The starting design is an 89-residue helical minibinder that lays its third and fourth helices against a largely helical surface of its target, a TetR family transcriptional regulator. All structures and binding effects described here are computed, and none has been measured.

Target sequence: MEHRISHDNMDDLLKQLEEDYINALNNNQCENVEDFIEQFLFDSWDYNDRNIDMIKSVMSRYTQGEVYQTTFAGAFNEMVDHLQSKLSKLDKDNKYPMIHHNLGASILVAFVDGLVVQYYTGIYSVEDLREKTPQFKKTILAALCTDSLNE

Starting binder sequence: GLSREEIERRFLEFLAEQAKLTGSSESLVEYFEDKGPEILERVGSEELFRIIASASAFLYIRSKLQGKSEEEALEDFARVAEVFLNSLQ

The predicted pose of the binder on its target:
């Protein structure tokens, strides 16, 4: 019989996830967008690989509708804002218009989340994620170069 | 390679699995069934399509959890998908 994560434990897990990501962003000392994003991708693979059981617990509660909206709505906004700030400061020449749009860092986070789900479901191993990182990096940088104002 | 029909079927299977894992609404599944074949044709790669669809689905889910309406969440989904699609080639 599996022990279910309580409501209070889920909030603690979500806070831990956000704090760990913010710490990783602060430890990322890369001085340009391209290297920063590459390191962010590798950091994400390593973090999810080391913490897979915790991530599965969060996702299991999420798919069962047990994650409370007010808790989740606030849990990752600080991390996304922090990432947005870091990327904007690195992209001084506006090489990546989407970094400076309201979609900003949310596109990168969504892209990583989409890849992590494929790792979670077994479509990718962590080794696959690492090996494909140059292709993932090329894909996300191309998306960030898109100027949505021209649509 | 894979025929158009095989690609579409694999896409729908992938979306159904993502919706089940993420608790996505029936509206998201309907959107992918309606728009999925067009998106897959534009992307031309099953792997890249899977990545784009997953990324878009996660923004939709986050938007719903933040209290946005179904319509607003589908707009967020569509914007992410279009950003990636416009960046191809």

On the binder's third helix, Glu47 and Arg50 make polar contacts at one end, Ile51, Ser54, Ala55 and Phe58 lie along the target's Ala110 to Val117 stretch, and Leu65 and Gln66 reach the target's Gln69 to Asn77. The binder's fourth helix adds Val83, Phe84 and Ser87, near the target's Ile107 and Ala143. Each step mutates the best design so far, called the template, and is compared with it.

Step 1 combines K20Q, A55R and L59Y, and the variant is expected to be a much weaker binder. It cannot be placed reliably on the target. In the template, binder Lys20 has no lasting contact, Leu59 grazes the target's Ala110, and Ala55 sits against the target's Ala110 and Phe111. A long, charged arginine may not fit where a methyl group did, but the three mutations cannot be judged separately.

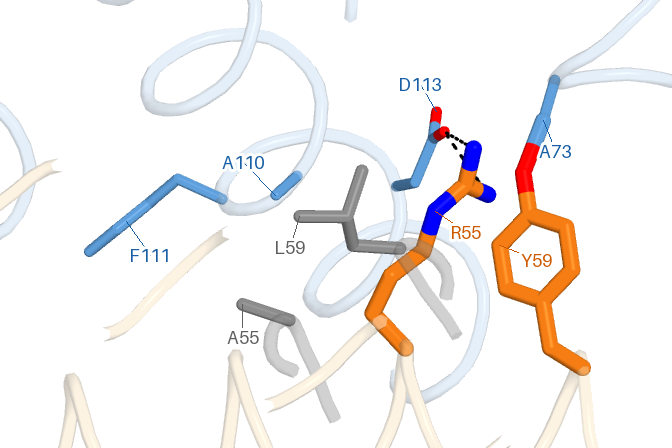
A55R and L59Y near the target's Ala110, Phe111 and Asp113, with old side chains in gray, new ones in orange and target residues in blue. In every panel, a dashed line is a polar contact in that particular model; the text goes by what most predictions agree on, which may be fewer bonds.

Step 2, E47D, is predicted to bind more weakly. Binder Glu47, on the third helix, forms a hydrogen bond with the target's Tyr124 and a salt bridge with its Lys132. Aspartate keeps the hydrogen bond but loses the salt bridge, probably because it is one methylene shorter. Reach seems to matter here as well as charge.

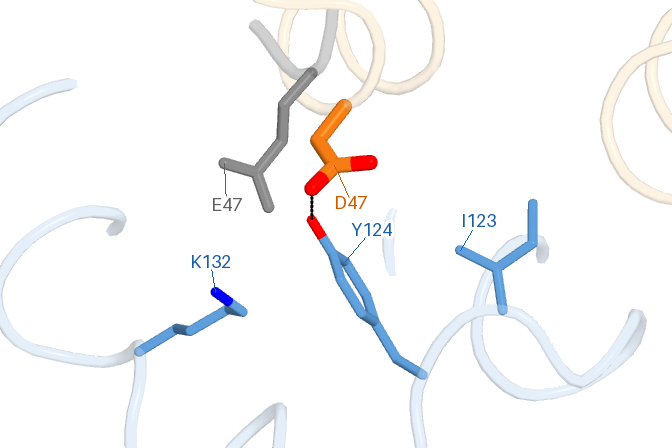
E47D with the target's Ile123, Tyr124 and Lys132.

In step 3, I51M is predicted to destabilize the complex. Binder Ile51 rests against the target's Phe111, Leu115 and Phe136, whereas methionine meets only the phenylalanines. The binder's Phe84 also loses the target's Ile140, and its Ser87 loses Ala143. A branched side chain appears to fill this hydrophobic patch better than a flexible, linear one.

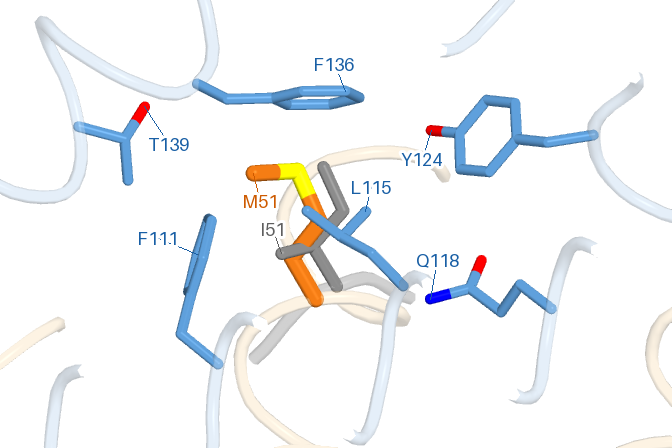
I51M among the target's Phe111, Leu115 and Phe136.

With R50Q, step 4 gives a design far less likely to bind, by the model. Binder Arg50 hydrogen-bonds to the target's Gln118 and lies against both that residue and Ile123. The glutamine variant has no dependable binding arrangement, which suggests that a shorter, neutral hydrogen-bond donor cannot stand in for arginine.

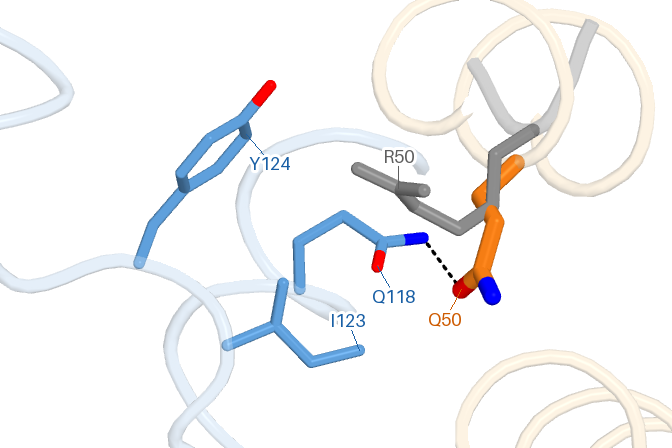
R50Q beside the target's Gln118, Ile123 and Tyr124.

Step 5, L48Y, leaves predicted binding about the same. Binder Leu48 only brushes the target's Thr139, and tyrosine extends that light touch to Gln135 and Phe136. Meanwhile the binder's Ile51, Val83 and Phe84 each lose some packing. The larger ring seems to be accommodated without gaining a useful hold, and the template is kept.

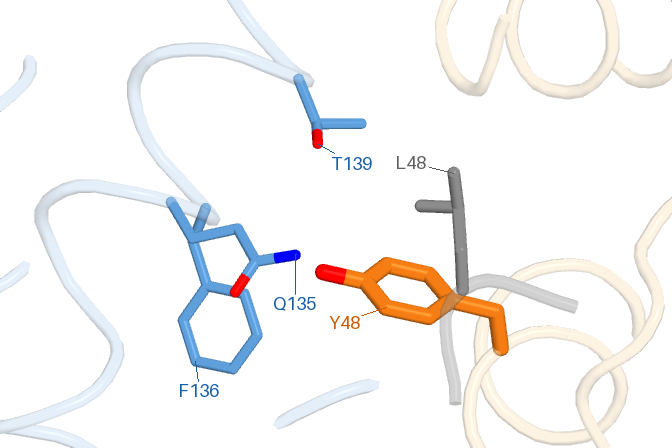
L48Y near the target's Gln135, Phe136 and Thr139.

R50M, in step 6, is inferior by the score. Methionine makes only glancing contact with the target's Gln118, giving up arginine's hydrogen bond and its packing on Ile123. A new hydrogen bond from binder Arg10 to the backbone of the target's Thr121 does not make up the difference. Methionine approaches arginine in length, but lacks the polar tip that apparently helps here.

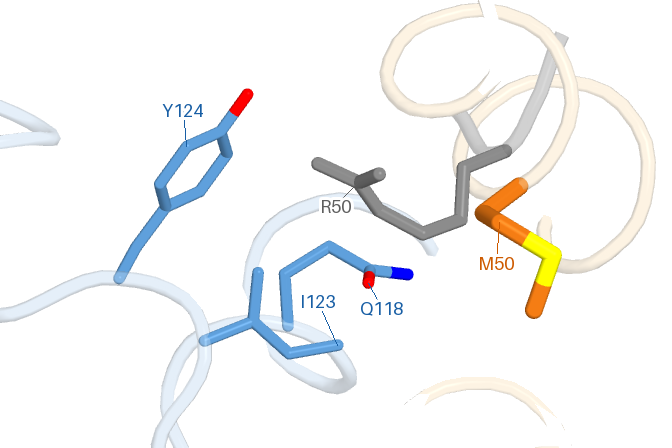
R50M with the target's Gln118, Ile123 and Tyr124.

Step 7 introduces R50L, which is predicted to bind much more weakly. The variant has no trustworthy placement on the target. Leucine is shorter than arginine and cannot hydrogen-bond to the target's Gln118 through its side chain, so hydrophobic bulk alone seems a poor replacement.

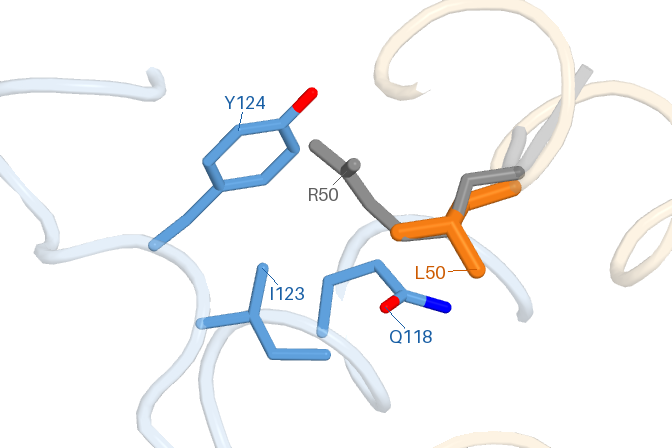
R50L next to the target's Gln118, Ile123 and Tyr124.

For G67N in step 8, the expected binding is essentially unchanged. This binder position lies in the loop after the third helix, and both glycine and asparagine merely skim the target's Gln69. Elsewhere, the binder's Leu2 and Arg10 pick up contacts with the target's Ile123 and Thr121, while Ile51 loses the target's Phe136. These shifts bring no net benefit, and the mutation is not kept.

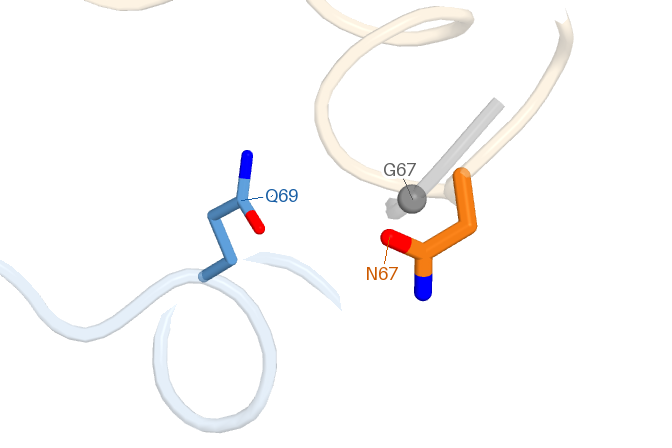
G67N near the target's Gln69.

Step 9, I61V, is about level with the template by the score. Although binder position 61 is on the third helix, neither isoleucine nor valine stays in contact with the target, so removing a methyl group probably costs little. Binder Phe84 loses the target's Ile140 here, as in several weaker variants, so that loss alone is a poor guide to the outcome.

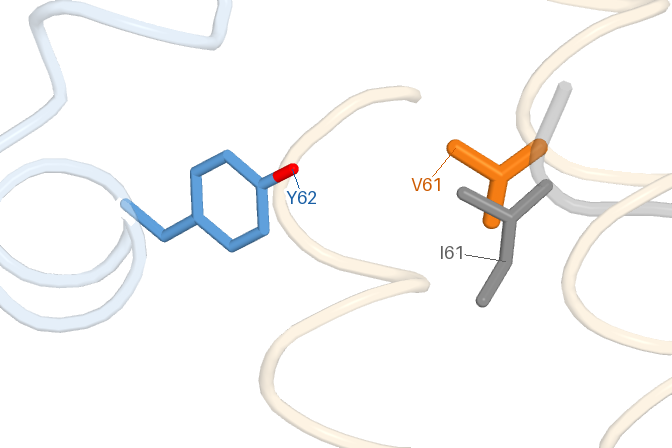
I61V with the target's Tyr62.

Step 10 brings together F14L, L21F and K64P, and the result is expected to be a weaker binder. Its position on the target is uncertain. In the template, binder Phe14 has no lasting contact, Leu21 lightly touches the target's Met59 and Thr63, and Lys64 grazes its Gln69. Proline could disrupt the end of the third helix, or the first-helix changes could upset packing, but no mutation can be singled out.

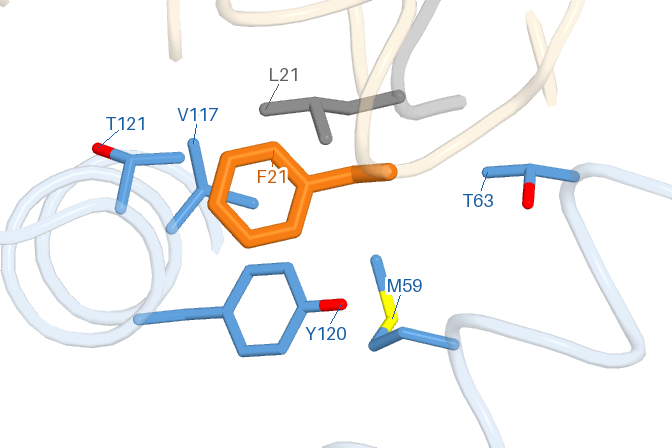
L21F, with the variant laid onto the earlier design's pose, near the target's Met59, Thr63 and Tyr120.

In step 11, R50I is predicted to destabilize the complex severely, and no reliable arrangement emerges. Isoleucine cannot reproduce arginine's hydrogen bond to the target's Gln118. Every replacement tried at binder position 50 fares worse, with the long methionine losing least. This pattern suggests that both length and the charged, hydrogen-bonding tip count in this template.

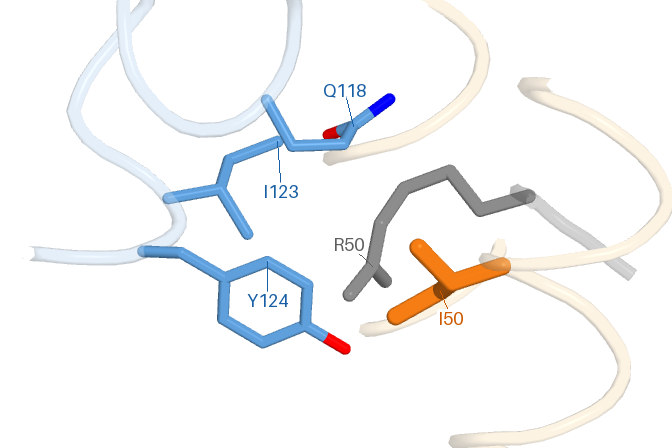
R50I beside the target's Gln118, Ile123 and Tyr124.

L21I, in step 12, is about as likely to bind as the template, by the model. On the binder's first helix, leucine's faint contacts with the target's Met59 and Thr63 give way to isoleucine packing against Tyr62. The two isomers appear to serve equally well at this edge of the interface, and leucine stays.

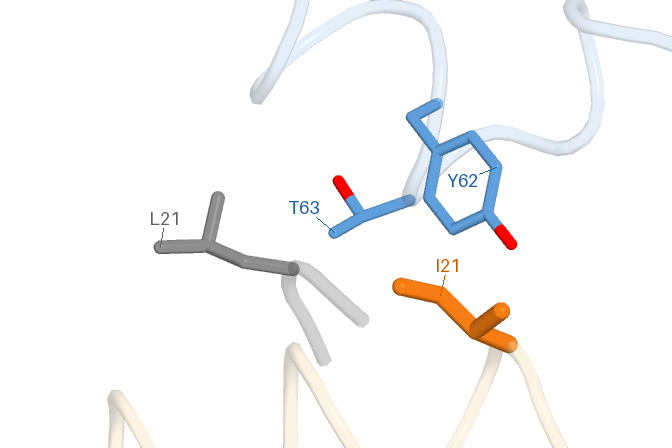
L21I, with the old binder laid onto the new pose, near the target's Tyr62 and Thr63.

Step 13, N86K, is predicted to bind more tightly. Near the end of the binder's fourth helix, Asn86 only grazes the target's Thr146, whereas lysine lies against Ser148 in the same target loop. Binder Gln18 also gains the target's Val117, while Ser87 loses Ala143. Lysine's longer reach may explain the gain, and its charge may suit the nearby target Glu151, although no salt bridge is seen. This variant becomes the template.

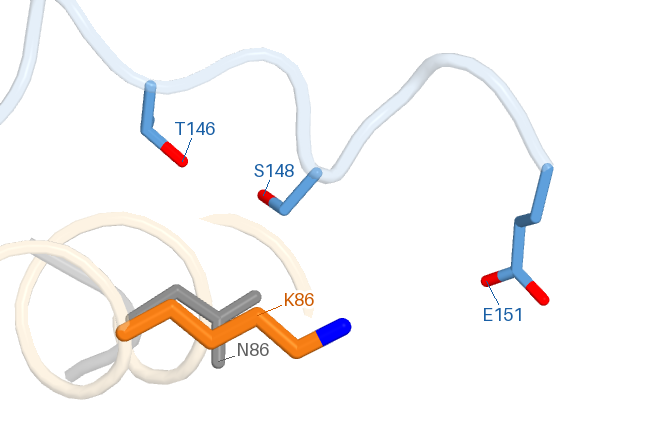
N86K with the target's Thr146, Ser148 and Glu151.

Step 14 makes R62H, and the design is expected to be a stronger binder. On the binder's third helix, Arg62 hydrogen-bonds to the target's Asn77. Histidine instead nestles among the target's Phe76, Val109, Ala110 and Asp113 and hydrogen-bonds to Asp113, while binder Gln66 gains packing on Phe76. A compact ring with polar nitrogens seems well matched to a site that combines hydrophobic walls with a carboxylate. The template now carries R62H and N86K.

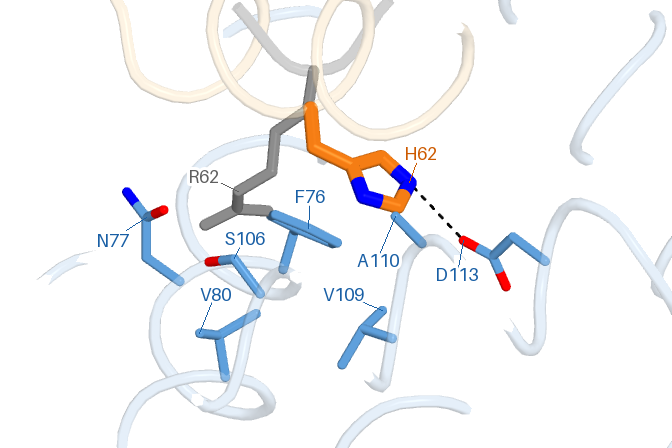
R62H among the target's Phe76, Asn77, Val109, Ala110 and Asp113.

F84M, in step 15, makes binding less likely, by the model. From the binder's fourth helix, Phe84 spans the target's Ile107, Phe111, Thr139, Ile140 and Ala143, and methionine retains only Phe111. Added packing by the binder's Phe14 and Arg50 does not compensate. The broad aromatic ring probably fills this hollow in a way that a slender chain cannot.

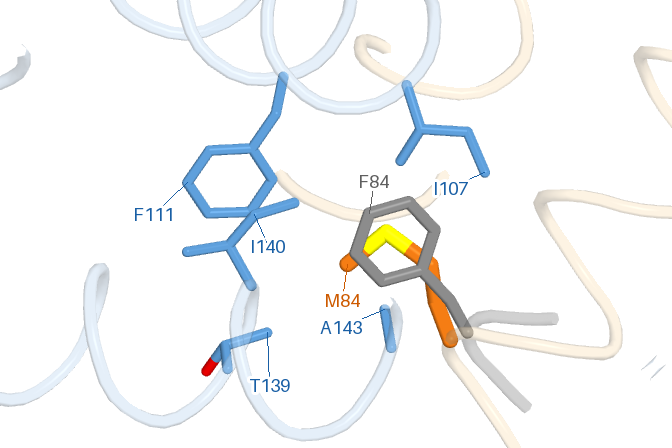
F84M with the target's Ile107, Phe111, Thr139, Ile140 and Ala143.

In step 16, H62V is predicted to bind more weakly. Valine packs against the target's Phe72 and Phe76, but gives up Val109, Ala110 and the hydrogen bond to Asp113. Binder Phe58 also loses the target's Gly114 and Val117, and binder Leu59 loses Ser106. Since histidine outperforms both arginine and valine, its advantage plausibly lies in offering close packing and a hydrogen bond together.

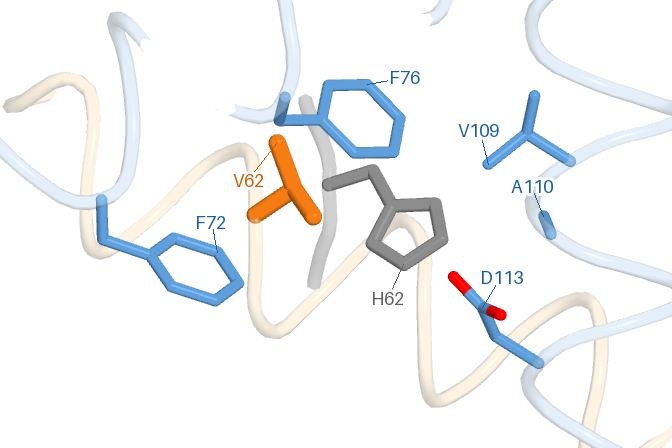
H62V near the target's Phe72, Phe76, Val109, Ala110 and Asp113.

Step 17, K64R, has no appreciable effect on the predicted stability of the complex. Neither side chain at this position, late in the binder's third helix, keeps contact with the target. The exchange preserves the positive charge and leaves the interface much as it was, and lysine is retained.

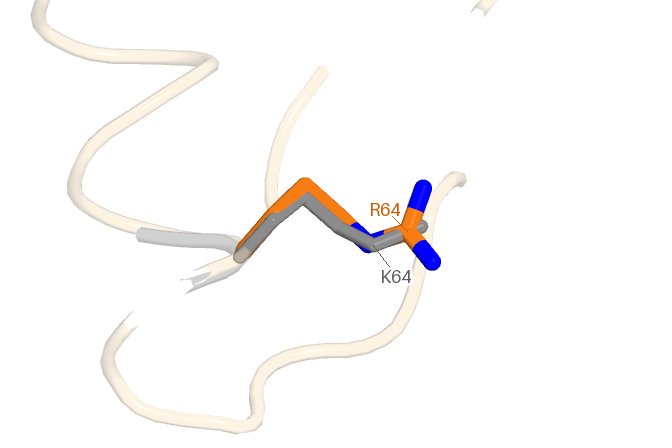
K64R, with no target residue close enough to be drawn.

With F58M in step 18, predicted binding again stays about the same. Binder Phe58 covers the target's Ala110, Asp113, Gly114 and Val117, while methionine keeps only Ala110 and Asp113. The contacts do not explain why this loss costs so little. Position 58 appears more forgiving of methionine than position 84, but the template keeps phenylalanine.

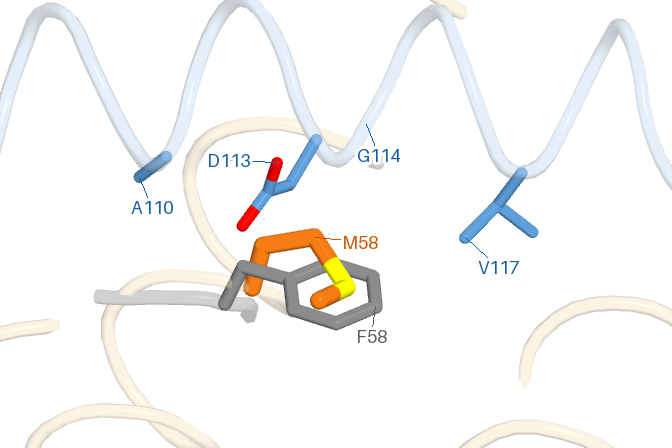
F58M against the target's Ala110, Asp113, Gly114 and Val117.

Step 19 combines G1H, F14V and E17L, and is predicted to stabilize the complex. Binder position 1 stays clear of the target as either residue. On the first helix, Phe14 only brushes the target's Met59, whereas valine packs against Val117, Gln118 and Thr121. Binder Glu17 has no lasting contact, whereas leucine meets the target's Met59, Val117 and Tyr120. Binder Arg10 gains a hydrogen bond to the backbone of the target's Thr121 and packing on Ile123, and binder Lys20 reaches the target's Thr63. Binder Arg50, however, loses its hydrogen bond to Gln118 and its contact with Ile123.

A smaller residue at 14 and a nonpolar one at 17 may let the first helix settle onto the target, although the credit cannot be divided among the mutations. All three are carried forward.

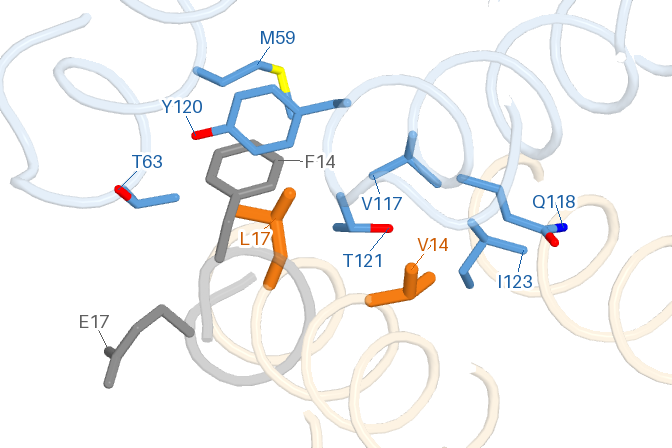
F14V and E17L, with the old binder laid onto the new pose, near the target's Met59, Val117, Gln118, Tyr120 and Thr121.

The best design overall therefore carries G1H, F14V, E17L, R62H and N86K. It is far superior to the starting design by the score, and its interface is modelled with confidence.

Final binder sequence: HLSREEIERRFLEVLALQAKLTGSSESLVEYFEDKGPEILERVGSEELFRIIASASAFLYIHSKLQGKSEEEALEDFARVAEVFLKSLQ

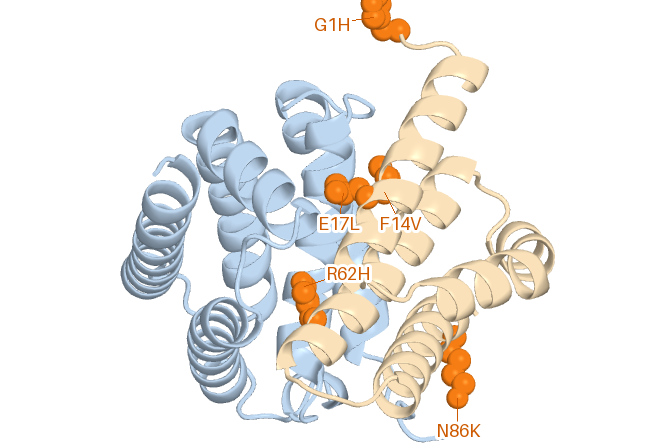
The whole final complex, with the target in pale blue, the binder in pale orange and side chains that differ from the start as orange spheres.

For this target, the predictions favor a hydrophobic core of binder contacts with well-placed polar groups around it. Branched Ile51 and aromatic Phe84 suit the surface around the target's Phe111, and methionine is a poorer fit at both, though it is tolerated at binder position 58. Histidine is preferred at position 62, where it packs near the target's Phe76 and hydrogen-bonds to Asp113. Position 47 favors a carboxylate long enough to reach the target's Lys132. Aliphatic residues at 14 and 17, introduced together, accompany closer engagement of the first helix with the target's Met59 and Val117 to Thr121.

Lysine is favored over asparagine at binder position 86, although its contact with the target's Ser148 is not prominent in the final complex. Arginine is the safest choice at 50, with the caveat that its alternatives are tested only in the starting design, before the first helix takes on more of the interface. The predictions argue against shortening Glu47, exchanging Arg50 for a neutral side chain, putting valine at 62, or repeating the combinations that include A55R or K64P. The single mutations tried at binder positions 21, 48, 61, 64 and 67 are expected to make little difference.